# Designing an antibody against MraZ

The starting design is an antibody Fv that sits against a helix and an adjoining acidic loop of the transcriptional regulator MraZ, with its second heavy-chain loop reaching across to nearby strands. All structures and outcomes here come from a structural model, so they are plausible predictions that no experiment has checked.

Target: MFIGEYQHSLDSKNRMIVPAKLREDLGEMFVITKGLDGCIYAYTINEWRILENKLKTLPLTNKDARAFVRFFFSGACIVDLDKQGRGLIPQNLKEYAGIEKDIVSIGVLSRVEIWSREKWINYNESDIDYDLIAEKMNDLGI

Starting design: VH: QITLKESGPTLVKPTQTLTLTCTVSGFSLTSFAVHWIRQPPGKALEWLGVISKSGLTYYNAAFMSRLTITKDNSKNQVVLTMNNMDPVDTATYYCARRDGEIGSLAYWGQGTLVTVSS VL: DIQMTQSPSSLSASVGDRVTITCKASQDIGNKLAWYQQKPGKAPKLLIYDASKRQTGVPDRFSGSGYGTDFTFTISSLQPEDIATYFCQQHLRFPRTFGQGTKLEIK

The two are predicted to dock like this:
């Protein structure tokens, strides 16, 4: 289970040092992809397989299901940490999340979310319709 | 009752460092971010930066090379430090926070006028 | 940065008049706009948030409307205590940016 908020940064080669508390459960190899709200989701290999199995049950004839699967899996990649605990963030995910240098990682139960620092602070300083957010999450079966 | 109050020097010489303290009451700095805003006499408000409830900072790019915001949660204090002051930095400085779920700034300090001159 | 442009920069009106102030954002900000009142020597007071919602304790004569880039603030019947400078502020992105203000005077 992932919890907490951790500030860190990308280096000049778009690598981040994974915070030690998150790395304990995330491991040295994990999956990242596009997340909702313009962040990056990170999953353990095991959690990724669980999610993959759930998504395989979606009807291929459903247009929304196909669109979500394309969005979510086409951006996915495996991160393999180096000896210093650094993982490369691919340019397409960096651009999607609007990350230049400063990042915040948060633990959200079964996943880690990687945000630009500005987007994260702004998200928490904005009006948020929690009822609509809860409805959308329920509709996705997540 | 939620209050914010700015304190610090009212006169600073050019090139000196300004240090202002925002003392808060009626809420915890672990629950709300605090923003710094300034207003040069007769001019528009300028947003300087924010320190989040968890201590993350984000600064206006125009000031970020000389601006630092820190806090001490146990003292209920947020500190603005601005290096290399110039007469154009003469302004009233405010700290402020949002209201509950509203992203707009509802609670402001009274402000403190800082004059930068010889 | 999102630039906020207000008009007019000043205006003079009589008690009981309807007053309208406009604010234009340099890019689409949805409904993420606030209106503030500032009296001389005082901190700004939040009147309207999310373009059209009144803050608690704000009289009904104050209202706001708009979406995207064009916003309007209205005082339906001007009162003597409404002498102030009014400005808009976007809260979609950092840095938060403010309009230059509209100074309102009573004839």
């Amino acid at each position: 289970m992932f919890i907490g908020e951790y500030q860190h940064s990308l280096d000049s080669k778009n690598r981040m040092i994974v915070p030690a508390k998150l790395r304990e459960d995330l491991g040295e190899m994990f999956v990242i992809t596009k997340g909702l709200d313009g962040c990056i989701y990170a999953y353990t290999i095991n959690e990724w397989r669980i999610l993959e199995n759930k998504l395989k049950t979606l009807p291929l004839t459903n247009k929304d299901a196909r669109a979500f699967v394309r969005f979510f899996f086409s951006g996915a990649c495996i991160v393999d940490l180096d000896k210093q605990g650094r993982g490369l963030i691919p340019q397409n995910l960096k651009e999607y999340a609007g990350i230049e240098k400063d990042i915040v990682s948060i633990g959200v139960l079964s996943r880690v979310e990687i945000w630009s620092r500005e987007k994260w602070i702004n998200y928490n300083e904005s009006d948020i319709d929690y009822d609509l957010i809860a409805e959308k999450m329920n509709d996705l079966g997540i | 009752q939620i209050t914010l109050k700015e304190s610090g020097p009212t006169l600073v010489k050019p090139t000196q460092t300004l240090t202002l303290t925002c003392t808060v009451s009626g809420f915890s700095l672990t629950s709300f971010a605090v923003h710094w805003i300034r207003q040069p006499p007769g001019k528009a408000l300028e947003w300087l930066g924010v320190i989040s409830k968890s201590g993350l900072t984000y600064y206006n790019a125009a000031f970020m090379s000389r601006l630092t915001i820190t806090k001490d949660n146990s003292k209920n204090q947020v500190v603005l430090t601005m290096n290399n002051m110039d007469p154009v930095d003469t302004a009233t400085y405010y700290c402020a926070r949002r209201d509950g779920e509203i992203g707009s700034l509802a609670y402001w300090g009274q402000g403190t006028l800082v004059t930068v001159s010889s | 940065d999102i630039q906020m442009t207000q008009s007019p920069s000043s205006l003079s009106a009589s008690v009981g008049d309807r007053v309208t102030i406009t604010c234009k954002a340099s890019q689409d900000i949805g409904n993420k706009l606030a209106w503030y009142q500032q009296k001389p020597g005082k901190a700004p007071k939040l009147l309207i948030y999310d373009a059209s919602k009144r803050q608690t304790g704000v009289p009904d004569r104050f209202s706001g409307s708009g979406y995207g880039t064009d916003f309007t603030f209205t005082i339906s019947s001007l009162q003597p205590e409404d002498i102030a400078t009014y400005f808009c502020q976007q809260h979609l992105r950092f840095p938060r940016t403010f309009g230059q203000g509209t100074k309102l005077e009573i004839k």

Antibody residues carry H: or L: for the heavy or light chain, and MraZ residues have no prefix. Numbering is sequential along each chain.

L:Phe94 lies against Glu118, Ile121 and Asn122 on the helix, while H:His35 and H:Arg98 engage Glu125. H:Leu56 spans Ile121 and the strand residues Gln7 and Val104.

1. What do H:p.Ser54Gln and L:p.Asp50Tyr do? The serine hydrogen-bonds to Glu5, and the aspartate sits near the similarly charged Asp127. This mutant is expected to be a weaker binder than the parent sequence, the best design so far. It has no reliable pose, leaving unclear why removing a repulsion brings no net gain.

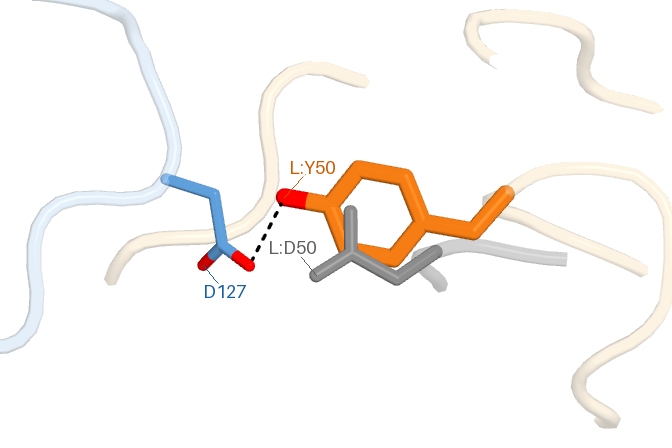
L:p.Asp50Tyr beside Asp127, with the old side chain gray, the new one orange and target residues blue. Here and below, any dashes link polar atoms that lie close in one sampled model; the text goes by what most predictions agree on, which may be fewer bonds.

2. How do H:p.Glu101Leu and L:p.Leu92Tyr fare? The glutamate grazes Ser126 and Asp127, while the leucine's backbone hydrogen-bonds to Asn122. The pair is predicted to weaken binding. The model cannot place it convincingly, so contacts offer no explanation.

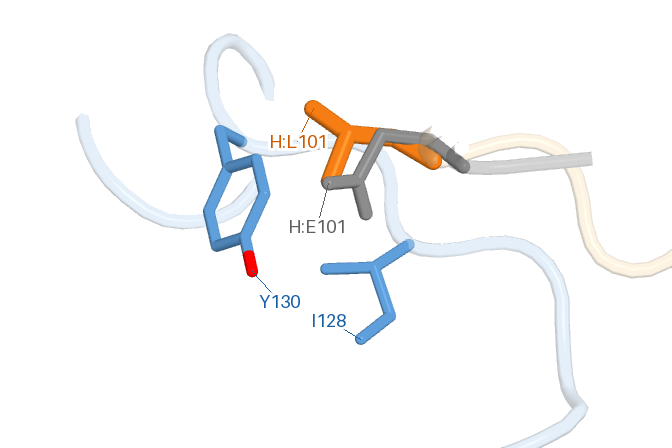
H:p.Glu101Leu with Ile128 and Tyr130.

3. What about L:p.Asp50Trp with L:p.Phe94Lys? These replace the charge near Asp127 and the ring covering Glu118, Ile121 and Asn122. A much weaker binder is expected. No dependable pose emerges, but lysine may be a poor substitute for broad aromatic packing.

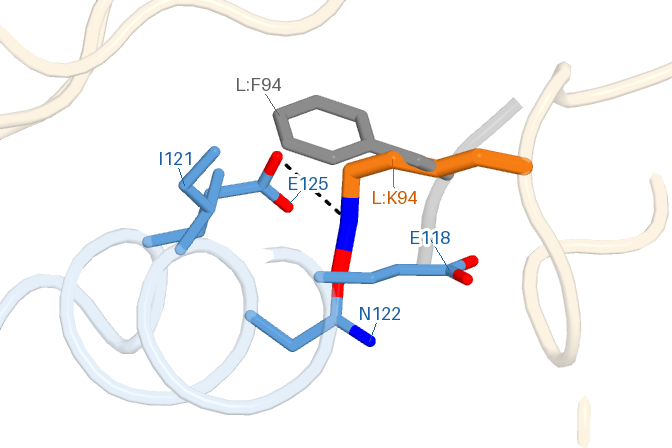
L:p.Phe94Lys with Glu118, Ile121, Asn122 and Glu125.

4. What follows from L:p.Phe94Gly and L:p.Arg96Leu? Both original residues meet the helix, the arginine through a hydrogen bond to Asn122. The changes are predicted to weaken binding greatly. The new arrangement is uncertain, though losing both a packing surface and a hydrogen-bond donor is a likely cause.

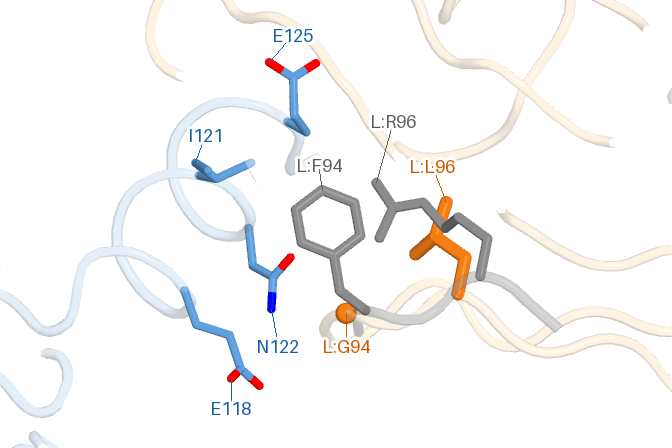
L:p.Phe94Gly and L:p.Arg96Leu with Glu118, Ile121, Asn122 and Glu125.

5. How does the design take H:p.Val50Pro and H:p.Tyr58Arg? The valine just reaches Ile121, and the tyrosine rests on Glu118. This mutant is expected to be a far weaker binder, and its pose is unresolved. Proline could distort the backbone, or arginine could pack less well despite complementing the glutamate's charge.

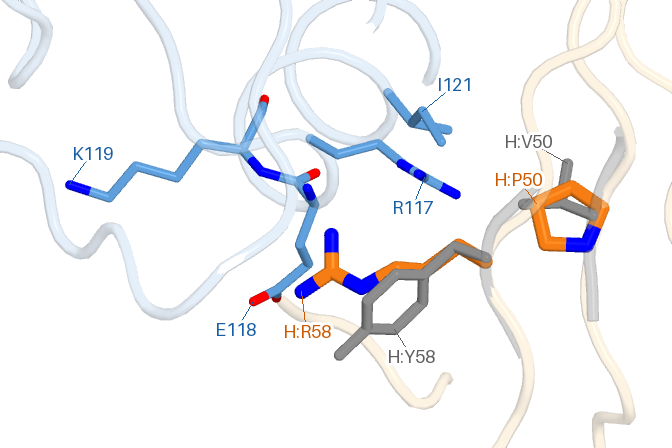
H:p.Tyr58Arg and H:p.Val50Pro laid onto the earlier design's pose, with Arg117, Glu118, Lys119 and Ile121.

6. What happens with H:p.His35Ile and H:p.Leu56Met? The histidine hydrogen-bonds to Glu125, and the leucine touches Gln7, Val104 and Ile121. Predicted binding is about the same, so the starting design remains the parent sequence. H:Ile35 makes no lasting contact, while H:Met56 meets Gln7, Trp120 and Ile121. The pose shifts, losing both a hydrogen bond and the repulsion at Asp127, and new contacts with Ile121, Asn122 and Asn124 may balance the lost bonds.

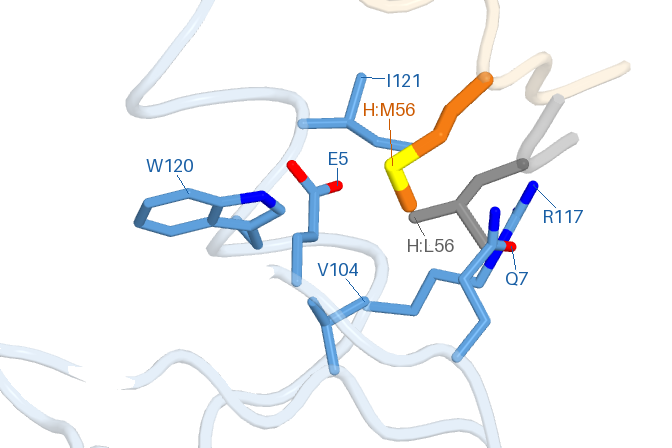
H:p.Leu56Met with Gln7, Val104, Trp120 and Ile121.

7. Where do H:p.Arg98Lys and H:p.Gly100Arg lead? The original arginine forms a salt bridge with Glu125, and the glycine has no consistent partner. Together they are predicted to strengthen binding, and this mutant becomes the parent sequence. H:Lys98 stays against Glu125 without the bridge, while H:Arg100 skims the loop from Ser126 to Asp129. Extra positive charge near this acidic stretch may help, though neither change is tested alone.

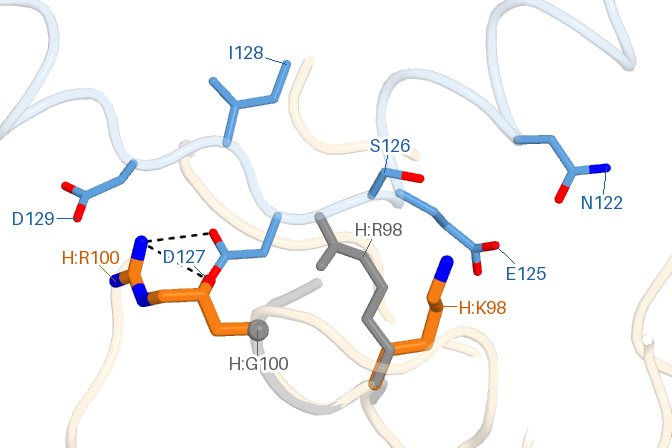
H:p.Arg98Lys and H:p.Gly100Arg with Asn122 and Glu125 through Asp129, the old binder laid onto the new pose.

8. What comes of H:p.Leu56Phe and L:p.Arg93Asn? In the new parent sequence, the leucine touches Gln7 and Ile121, and the arginine forms a salt bridge with Glu118. A much weaker binder is expected. Without a trustworthy pose, crowding by the ring and loss of the bridge both remain possible causes.

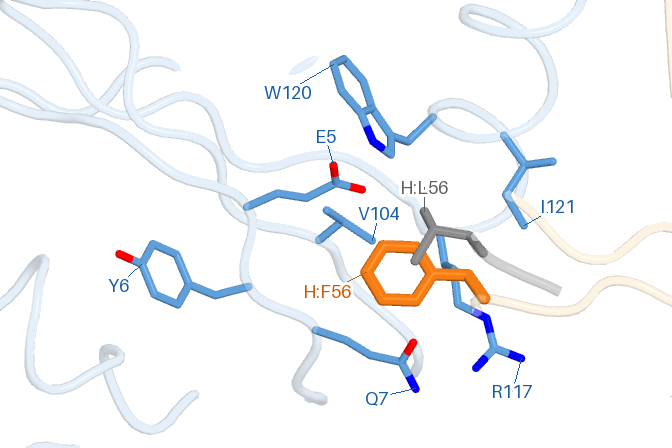
H:p.Leu56Phe among Glu5, Gln7, Val104, Trp120 and Ile121.

9. What is the effect of H:p.Phe32Tyr with H:p.Leu56Tyr? The phenylalanine has no regular target contact, whereas the leucine lies against Gln7 and Ile121. The combination is predicted to weaken binding sharply. Its placement is unclear, but two setbacks involving rings at H:56 suggest limited room there.

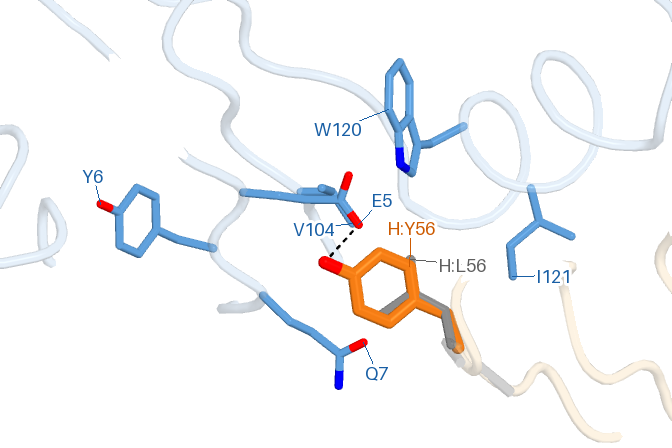
H:p.Leu56Tyr among Glu5, Gln7, Val104, Trp120 and Ile121.

10. How do H:p.Ser54Lys and L:p.Phe94Arg compare with the parent sequence? The serine bonds to Glu5, and the phenylalanine covers the helix, its backbone now bonding to Glu118. The mutant is expected to be a far weaker binder and finds no settled pose. Positive charge apparently cannot replace these contacts, even on an acidic surface.

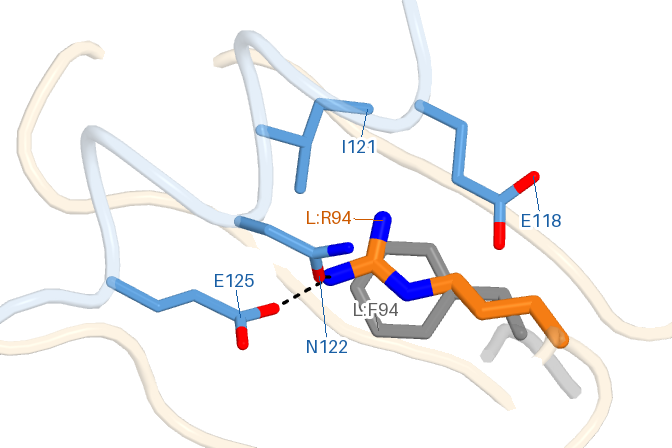
L:p.Phe94Arg with Glu118, Ile121, Asn122 and Glu125.

11. What if H:p.Ser54Thr accompanies H:p.Arg100Gly? The serine bonds to Glu5, and the arginine brushes the acidic loop. These changes are predicted to weaken binding. No reliable pose is available, but since threonine keeps a hydroxyl, the lost positive charge seems the likelier cause.

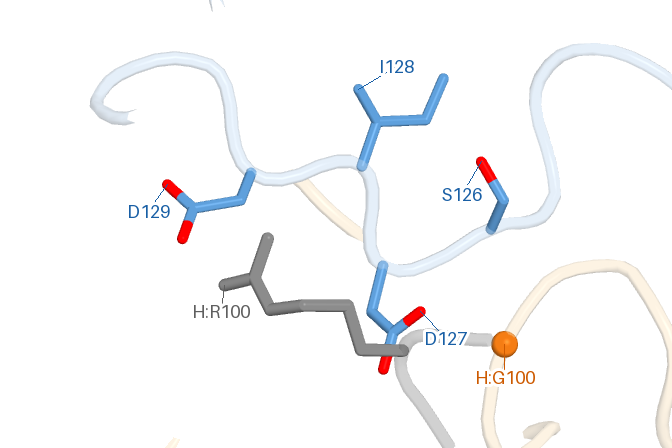
H:p.Arg100Gly with Ser126 through Asp129.

12. What do H:p.Ser52Gly and H:p.Asp99Pro bring? The serine leans on Ile121, while the aspartate has no stable contact. Expected binding hardly moves, and neither change is kept. H:Gly52 loses the contact, H:Pro99 grazes Ser126, and new hydrogen bonds from H:Ser31 to Asp127 and H:Ala33 to Glu125 may compensate.

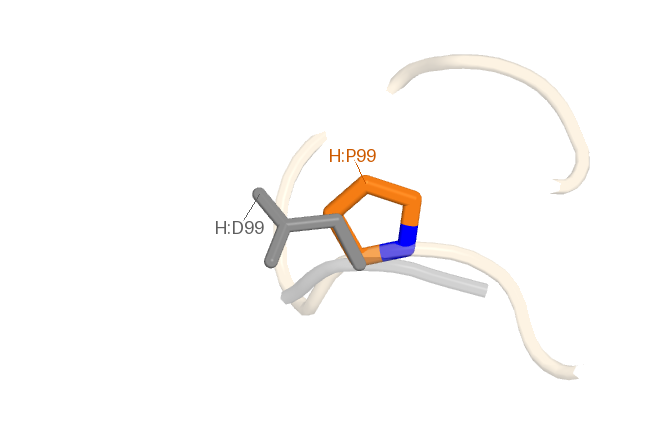
H:p.Asp99Pro, with no target residue near enough to draw.

13. How do H:p.Thr57Trp and H:p.Tyr58Trp play out? The threonine's backbone bonds to Arg117, and the tyrosine contacts Glu118. Binding is predicted to stay level, so the parent sequence stands. The backbone bond survives, and H:Trp58 spreads over Arg117, Glu118 and Ile121. The contacts do not explain why this broader packing adds nothing clear.

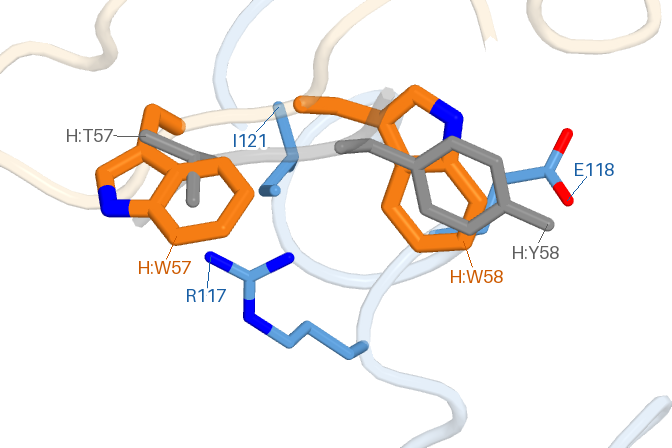
H:p.Tyr58Trp and H:p.Thr57Trp with Arg117, Glu118 and Ile121.

14. What results from H:p.Ala33Gly and L:p.Leu92Asp? The alanine touches Glu125, and the leucine's backbone bonds to Asn122. A comparable binder is expected, and it is not carried forward. H:Gly33 bonds to Glu125 through its backbone, and L:Asp92 keeps the Asn122 bond. Elsewhere, the light chain loses a salt bridge and a hydrogen bond to Glu118, perhaps offset by new heavy-chain contacts.

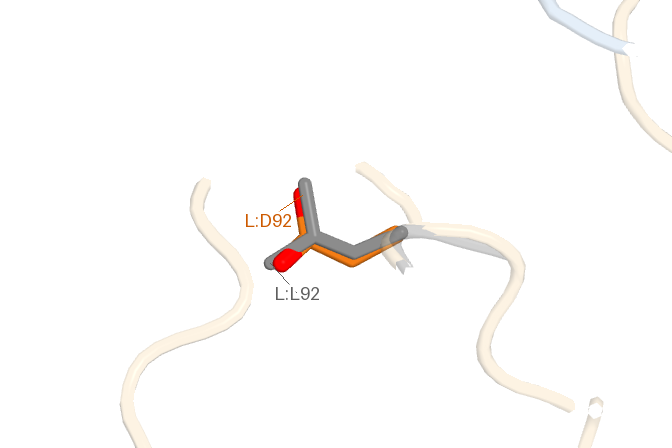
L:p.Leu92Asp, the old binder laid onto the new pose, with no target residue near enough to draw.

15. What happens with H:p.Ser54Thr and H:p.Glu101Lys? The serine bonds to Glu5, and the glutamate only brushes Asp127. The pair is predicted to strengthen binding greatly, giving a new parent sequence. H:Thr54 keeps the bond and adds packing against Glu5. H:Lys101 makes a backbone-to-backbone hydrogen bond with Ile128, lies along Asp129 and Asp131, and forms a salt bridge with the latter. Reversing the charge plausibly suits this acidic stretch, though threonine may contribute too.

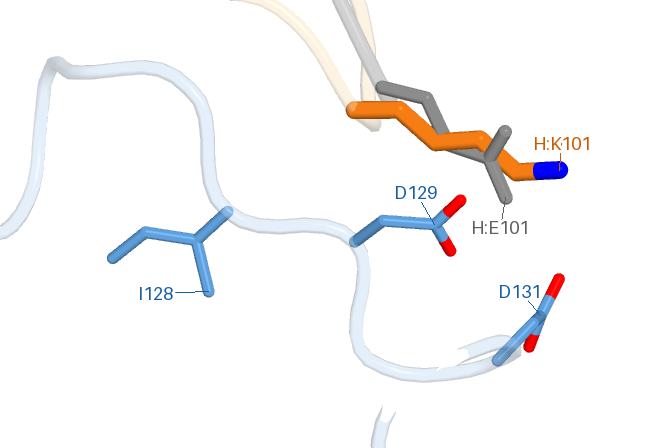
H:p.Glu101Lys with Ile128, Asp129 and Asp131, the old binder laid onto the new pose.

16. How do H:p.Thr54Ile and H:p.Lys101Ile fare? The threonine bonds to Glu5, and the lysine engages Ile128, Asp129 and Asp131. This mutant is expected to be a much weaker binder. Packing against Glu5 and Asp129 persists, as does the Ile128 backbone bond, but the Glu5 hydrogen bond and Asp131 contacts disappear. Those polar interactions probably matter, in unknown proportions.

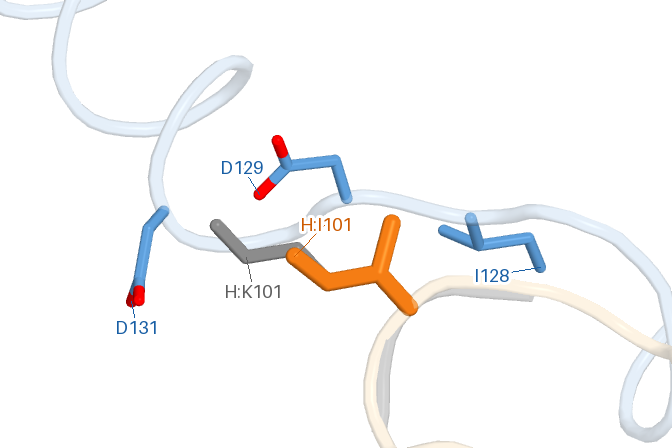
H:p.Lys101Ile with Ile128, Asp129 and Asp131.

The best design is mutant 15, carrying H:p.Ser54Thr, H:p.Arg98Lys, H:p.Gly100Arg and H:p.Glu101Lys. It is expected to be a much stronger binder than the starting design, with moderate confidence in its modelled interface.

Final design: VH: QITLKESGPTLVKPTQTLTLTCTVSGFSLTSFAVHWIRQPPGKALEWLGVISKTGLTYYNAAFMSRLTITKDNSKNQVVLTMNNMDPVDTATYYCARKDRKIGSLAYWGQGTLVTVSS VL: DIQMTQSPSSLSASVGDRVTITCKASQDIGNKLAWYQQKPGKAPKLLIYDASKRQTGVPDRFSGSGYGTDFTFTISSLQPEDIATYFCQQHLRFPRTFGQGTKLEIK

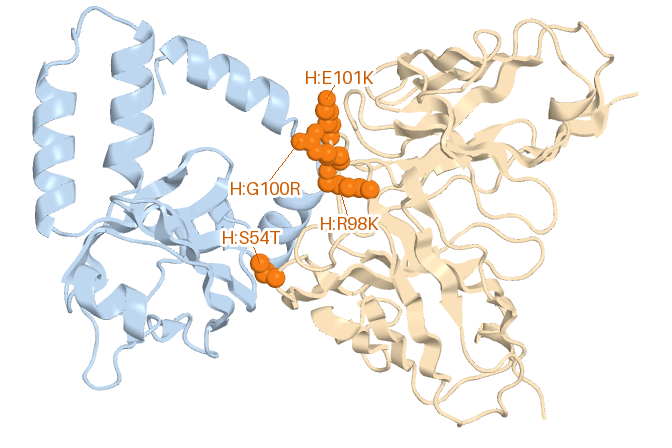
The whole final complex, with MraZ pale blue, the antibody pale orange and side chains that differ from the start as orange spheres.

For MraZ, the predictions favor positive side chains in the third heavy-chain loop, where H:Arg100 and H:Lys101 both end up forming salt bridges with Asp131. They also favor a small hydroxyl-bearing residue at H:54 for Glu5, a nonaromatic hydrophobic one at H:56, and phenylalanine at L:94 against the helix, accompanied by hydrogen bonds from L:Arg96. H:57 and H:58 appear to tolerate tryptophan without benefit.

Because every mutant pairs two changes, these preferences are inferences. With that caution, the predictions argue against rings at H:56, glycine or positive charges at L:94, and replacing the polar side chains at H:54 and H:101 with purely hydrophobic ones.